# Tuning an antibody Fv against a cyanobacterial Trp-rich protein

The starting design is an antibody Fv that sits on a TIGR02450 family Trp-rich protein from Cyanophyceae, using its three heavy-chain CDRs plus CDR-L1 and CDR-L3.

Target: MARKQKFPHLVGSKWTACQKIDGWRHFQVVNRKNKGNWVFAEIVAACDPEVRLWINAKLLKDQEIWAAGWQSLQEQELSRV

Starting design: VH: EVQLQQSGPVLVKPGASVKISCKASGYTITDFFMHWVRQSNGKSLEWIGRIYPGIGIISYKHNFKDKASLTVDKSSSTAYMELHSLTSEDSAVYYCARGDFDYWGQGTTLTVSS VL: QAVVTQESALTTSPGETVTLTCRSSTGAVTTSNYPNWVQEKPDHLFTGLIAGTSNRLPGVPARFSGSLIGDKAALTITGAQTEDEAIYFCALYYRGVYVFGGGTKLTVL

Predicted complex (target, then binder):
Amino acid sequence: MARKQKFPHLVGSKWTACQKIDGWRHFQVVNRKNKGNWVFAEIVAACDPEVRLWINAKLLKDQEIWAAGWQSLQEQELSRV
Amino acid sequence: EVQLQQSGPVLVKPGASVKISCKASGYTITDFFMHWVRQSNGKSLEWIGRIYPGIGIISYKHNFKDKASLTVDKSSSTAYMELHSLTSEDSAVYYCARGDFDYWGQGTTLTVSS
Amino acid sequence: QAVVTQESALTTSPGETVTLTCRSSTGAVTTSNYPNWVQEKPDHLFTGLIAGTSNRLPGVPARFSGSLIGDKAALTITGAQTEDEAIYFCALYYRGVYVFGGGTKLTVL
Repeated sequence: MARKQKFPHLVGSKWTACQKIDGWRHFQVVNRKNKGNWVFAEIVAACDPEVRLWINAKLLKDQEIWAAGWQSLQEQELSRV
Repeated sequence: EVQLQQSGPVLVKPGASVKISCKASGYTITDFFMHWVRQSNGKSLEWIGRIYPGIGIISYKHNFKDKASLTVDKSSSTAYMELHSLTSEDSAVYYCARGDFDYWGQGTTLTVSS
Repeated sequence: QAVVTQESALTTSPGETVTLTCRSSTGAVTTSNYPNWVQEKPDHLFTGLIAGTSNRLPGVPARFSGSLIGDKAALTITGAQTEDEAIYFCALYYRGVYVFGGGTKLTVL
């Protein structure tokens, strides 16, 4: 089976959600795992370590859902066009 | 082993609402988007919307925003689509499909009769 | 209102290579449109083939490949087989929504 997802530097990467998730926008990937041919990332809210969840890492490639880095609201608005 | 099992065919009157179910097995429903798609006249496919249950992300095609409501019951591994204010133009076969459109349900035929 | 256009029908023969295309009314198709390819066989049997331009889905025969060719997404079947006779749909992603093409009926004679 050929590998289909490549996520160099996934653990440690920082992300801004385009819509709040459990009240937060800024997340960091702290863990990863494979399930079959899929890569999953554990994300933790930057300001609340109790807000943590696993997501399919493919979502991080979707610019309508995630922006790379921790962006301000103004920065995120300017980059969405 | 991945299976999406949809509820049976529905016949309703114009103006009614209907809720179509899609039970997922063989994988964790929160790991992927679930898409909803309809096929009219046995040919054209229309994407209706998608839901990622784990973090509550929902998207609809513009013309379906007031027509469809997507939910997931995680405990039963079942996705739902409720369709509102039905007209004869909504008669179609409705499908659920997993994230990359890799697995599809068997379809639910909706007939809206006058 | 993006329109996704596919050939309505193509005919090929067993062993031949055939390429189906998927064009966007908004411009060139890129990897950001996340082109997906889906096969429909008789009695509404839908199966995914390709996700995200070129990613072959698990269990899909190696003869199926996806790519970008010019301004279009493409599905290539290298060495078509009689069981590949089906309708093939592409779907393109635009700012949070998907739009399906009209489907290509592939006949293998």

Binder residues are prefixed H: (heavy) or L: (light) and numbered sequentially along each chain; target residues have no prefix. The heavy chain covers the target's hydrophobic W38, F40, L59 and I65, while salt bridges reach K35, K58, D62 and E64.

All structures and binding effects here are computed predictions, not measurements. Each variant is built from, and compared with, the parent: the best design so far.

## 1. H:Y52S/H:R98S

H:Y52 in CDR-H2 hydrogen-bonds to the N56 backbone and rests against L59; H:R98 in CDR-H3 grazes W38. Would H:Y52S/H:R98S be a stronger or weaker candidate?

Result: Much weaker, the prediction suggests. No reliable pose emerges, and neither replacement can be blamed alone.

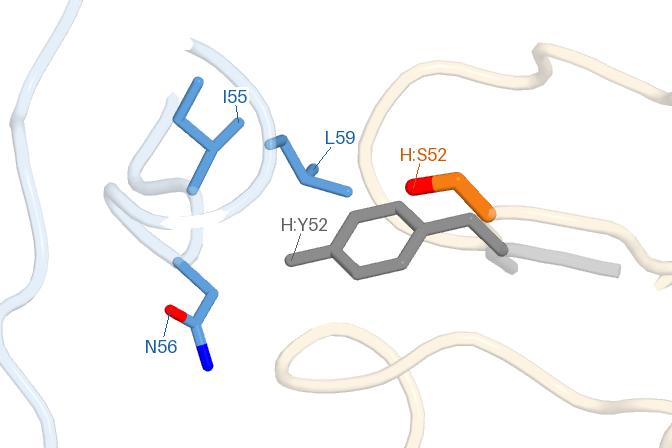
H:Y52S beside target I55, N56 and L59, with the old side chain gray, the new orange and target residues blue. In every panel, a dashed line is a polar contact in that particular model; some don't hold up in repeat predictions, and the text doesn't count them.

## 2. H:G54V/L:R56F

H:G54 in CDR-H2 brushes L53; L:R56 in CDR-L2 makes no lasting contact. Does H:G54V/L:R56F reduce binding?

Result: No, predicted binding increases, and this becomes the parent. L:F56 packs against R3 and H:V54 skims L53, W54 and I55, though H:I55 leaves target I55. The ring may suit arginine's flat, charged end, but either replacement could be responsible.

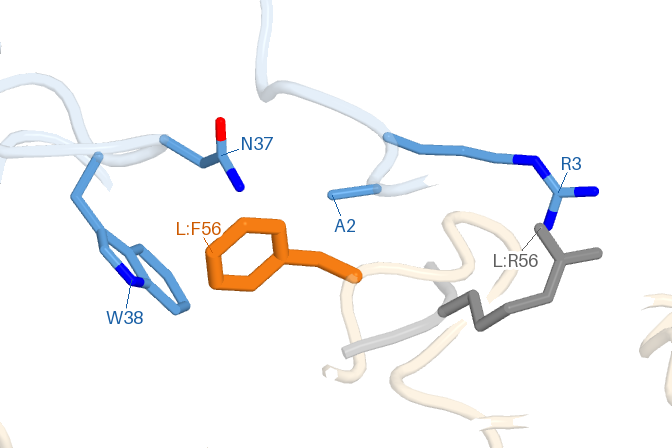
L:R56F beside target A2, R3, N37 and W38.

## 3. H:Y52F

H:Y52F keeps the ring that meets L59 but removes the hydroxyl. What consequence does it have for binding?

Result: Predicted binding becomes far weaker. The Fv cannot be confidently placed, suggesting that the hydroxyl's bond to the N56 backbone anchors it.

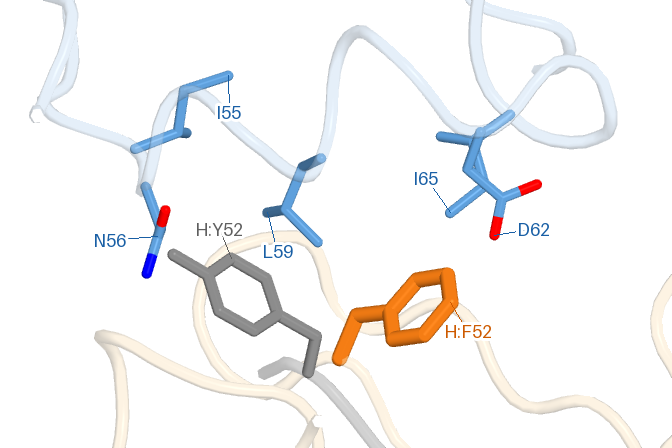
H:Y52F with target N56, L59 and their neighbors.

## 4. L:F56I

L:F56 lies against R3. What is the net effect of L:F56I?

Result: A net loss in predicted binding. Isoleucine only grazes M1, although H:Y52 gains contact with target I55. A branched aliphatic group probably cannot cover R3 as a ring does.

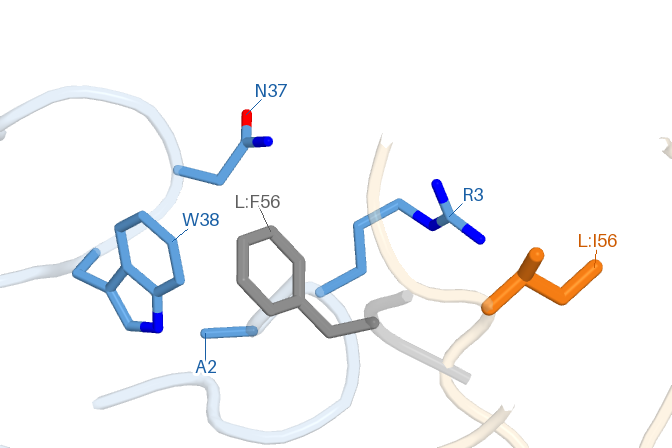
L:F56I near target A2, R3, N37 and W38.

## 5. H:Y52L

H:Y52L puts leucine where tyrosine engages N56 and L59. Would this variant be a stronger or weaker candidate?

Result: Much weaker, as modelled. Leucine keeps L59 but lacks the hydrogen bond; H:D31 also loses its bond to N56, and H:I55 leaves L53. Serine, phenylalanine and leucine all lack a far-reaching hydroxyl, a likely common explanation.

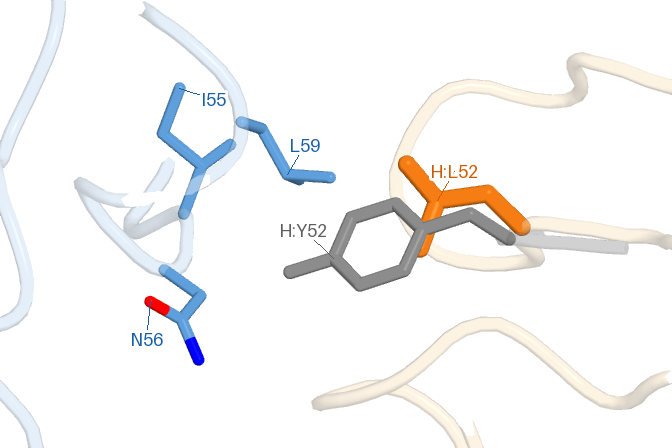
H:Y52L with target I55, N56 and L59.

## 6. H:V54M/L:Y93D

H:V54 skims the L53–I55 strand. L:Y93 in CDR-L3 hydrogen-bonds to D62 and lies against D62 and E64. Does H:V54M/L:Y93D reduce binding?

Result: Yes, predicted binding falls sharply. H:M54 takes over the L53 contact from H:I55, while L:D93 finds no stable partner. Aspartate plausibly suits this acidic loop poorly, though its effect is not isolated.

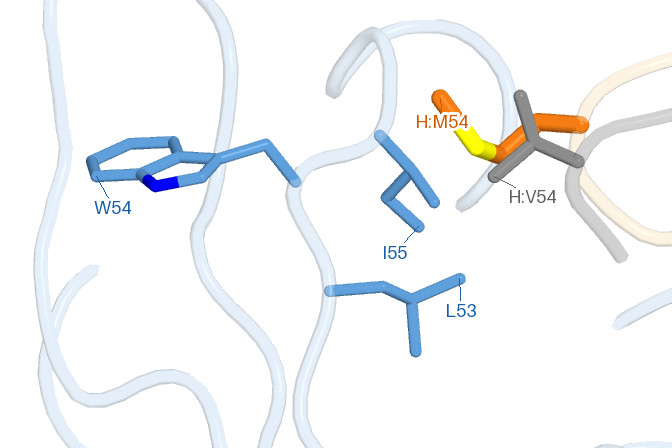
H:V54M beside target L53, W54 and I55.

## 7. H:G99M

H:G99 in CDR-H3 has no consistent target contact. What consequence does H:G99M have?

Result: Predicted binding becomes far stronger, giving a new parent. Methionine nestles against N56, K58 and L59; H:Y52 gains packing with N56, and H:D100 with W38. The flexible side chain probably fills space that glycine leaves empty.

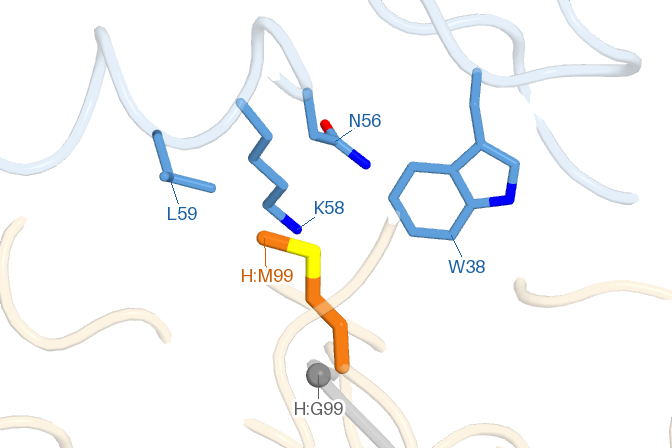
H:G99M among target W38, N56, K58 and L59.

## 8. H:P53Q/L:Y93R

H:P53 in CDR-H2 has no regular partner; L:Y93 touches and hydrogen-bonds to D62. What is the net effect of H:P53Q/L:Y93R?

Result: A net loss in computed binding. L:R93 forms a salt bridge with D62, and H:Q53 adds no contact. The bridge may not repay the lost ring, or removing proline may loosen CDR-H2.

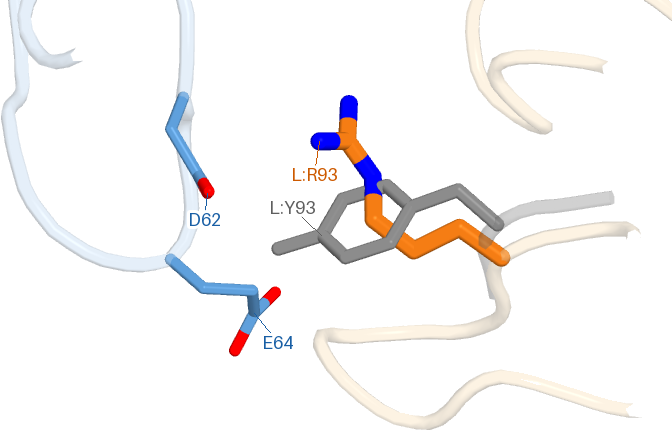
L:Y93R with target D62 and E64.

## 9. H:F32W/L:P58D

H:F32 in CDR-H1 rests on W38, and L:P58 in CDR-L2 on A2. Would H:F32W/L:P58D be a stronger or weaker candidate?

Result: Much weaker, by prediction. H:W32 still meets W38, L:D58 trades A2 for a hydrogen bond to N37, and H:Y52 loses packing against N56. Either the bulk or the charge may shift the fit.

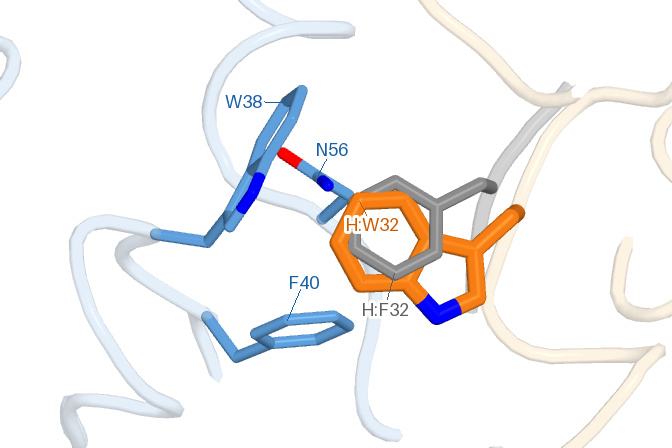
H:F32W near target W38, F40 and N56.

## 10. H:D31K

H:D31 in CDR-H1 forms a salt bridge with K35, touches F40 and hydrogen-bonds through its backbone to N56. Does H:D31K reduce binding?

Result: Yes, modelled binding drops steeply. Lysine keeps F40, which H:F32 now also touches, but both polar links disappear, along with H:Y52's packing against N56. Repulsion from nearby K33 probably adds to the cost.

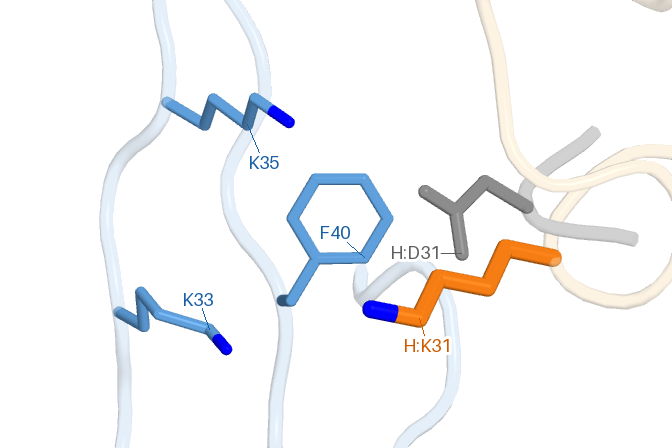
H:D31K beside target K33, K35 and F40.

## 11. L:L57I/L:G96H

L:L57 in CDR-L2 brushes M1 and A2; L:G96 in CDR-L3 grazes E64. What consequence does L:L57I/L:G96H have?

Result: Predicted binding becomes weaker. L:H96 presses against E64, while L:I57 disengages. H:Y52 and H:M99 lose packing with N56, and H:D100 with W38, suggesting that these light-chain changes disturb the heavy chain's seating.

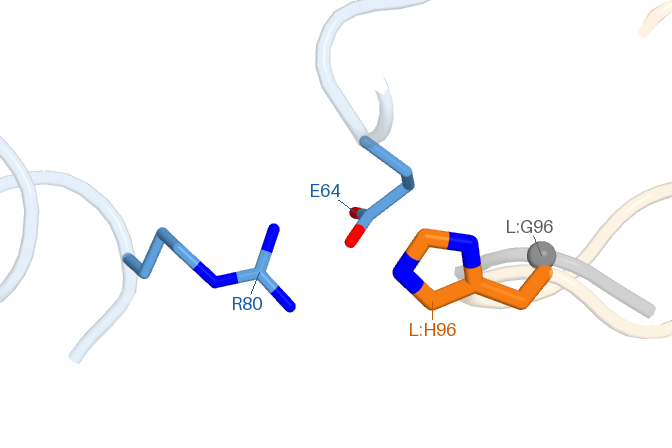
L:G96H with target E64 and R80.

## 12. H:G56R

H:G56 in CDR-H2 makes no lasting contact. What is the net effect of H:G56R?

Result: Essentially no net effect is predicted, so the parent stays. L:R95 comes near the like-charged R80, but the new arginine finds no partner, which may explain the tolerance.

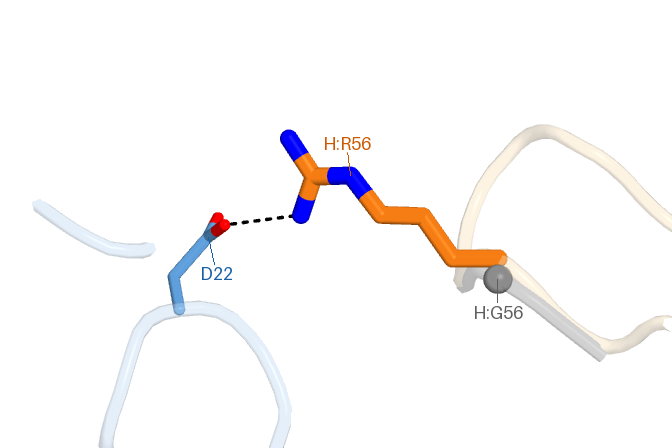
H:G56R with target D22.

## 13. L:S54Y/L:R95S

L:S54 in CDR-L2 grazes R3; L:R95 in CDR-L3 lies against E64 in a salt bridge. Would L:S54Y/L:R95S be a stronger or weaker candidate?

Result: Neither; it is predicted to be about equivalent, and the parent stays. L:Y54 holds no contact, L:S95 only brushes E64, and H:D100 leaves W38. The bridge appears dispensable, unless tyrosine somehow compensates.

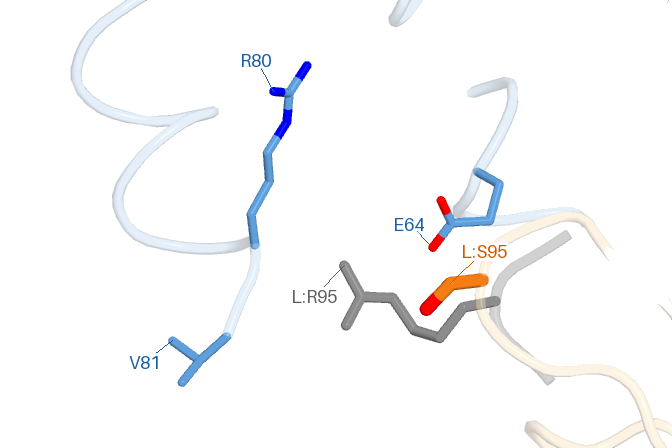
L:R95S near target E64, R80 and V81.

## 14. H:I57Y/L:Y34D

H:I57 in CDR-H2 sits against I65; L:Y34 in CDR-L1 hydrogen-bonds to the K61 backbone. Does H:I57Y/L:Y34D reduce binding?

Result: No, predicted binding increases, and this becomes the parent. H:Y57 keeps I65, while L:D34 loses contact. Tyrosine might cover I65 more broadly, but the contacts do not clearly explain the gain.

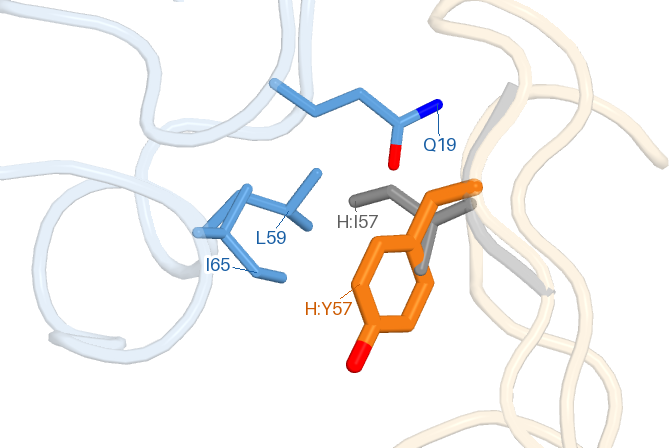
H:I57Y beside target Q19, L59 and I65.

## 15. H:R50E/H:D100N

H:R50 in CDR-H2 forms a salt bridge with D62; H:D100 in CDR-H3 forms one with K58 and touches W38. What consequence does H:R50E/H:D100N have?

Result: Predicted binding becomes far weaker, with no dependable pose. Reversing one charge and neutralizing the other probably breaks both bridges; their separate costs are unknown.

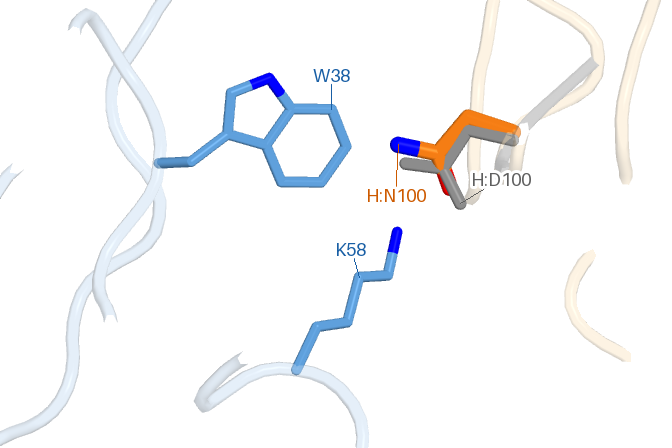
H:D100N, overlaid on the parent's pose, with target W38 and K58.

## What this target wants

The best design comes from variant 14 and carries H:G54V/H:I57Y/H:G99M/L:Y34D/L:R56F. Its interface is confidently modelled, and its predicted binding far exceeds the starting design's.

Final design: VH: EVQLQQSGPVLVKPGASVKISCKASGYTITDFFMHWVRQSNGKSLEWIGRIYPVIGYISYKHNFKDKASLTVDKSSSTAYMELHSLTSEDSAVYYCARMDFDYWGQGTTLTVSS VL: QAVVTQESALTTSPGETVTLTCRSSTGAVTTSNDPNWVQEKPDHLFTGLIAGTSNFLPGVPARFSGSLIGDKAALTITGAQTEDEAIYFCALYYRGVYVFGGGTKLTVL

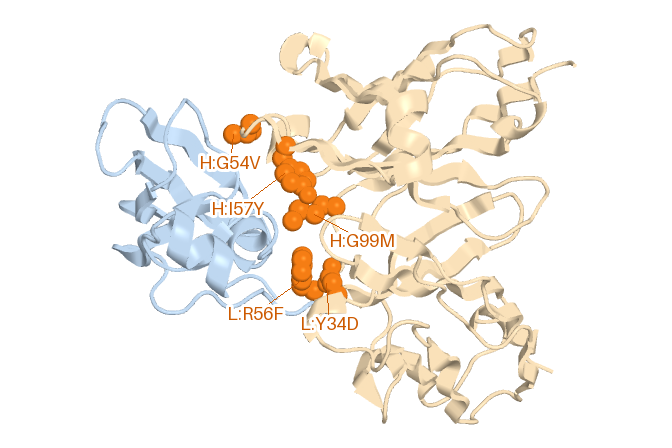
The final complex, target pale blue and binder pale orange, with side chains that differ from the start as orange spheres.

The predictions favor a close fit around target N56, K58 and L59: tyrosine at H:52 for its backbone hydrogen bond, and methionine at H:99 for packing. Around this center they favor complementary charges, with H:D31 facing K35 and, judged only together, H:R50 facing D62 and H:D100 facing K58.

Aromatic side chains complete the preferred interface. Phenylalanine beats isoleucine at L:56, beside R3. H:F32 on W38, H:Y57 on I65 and L:Y93 on D62 also look suitable, though that evidence comes from paired replacements. H:56 and apparently L:95 tolerate change.

The predictions argue against replacing H:Y52, putting positive charge near K33 and K35, or gaining a light-chain contact at the expense of packing around N56.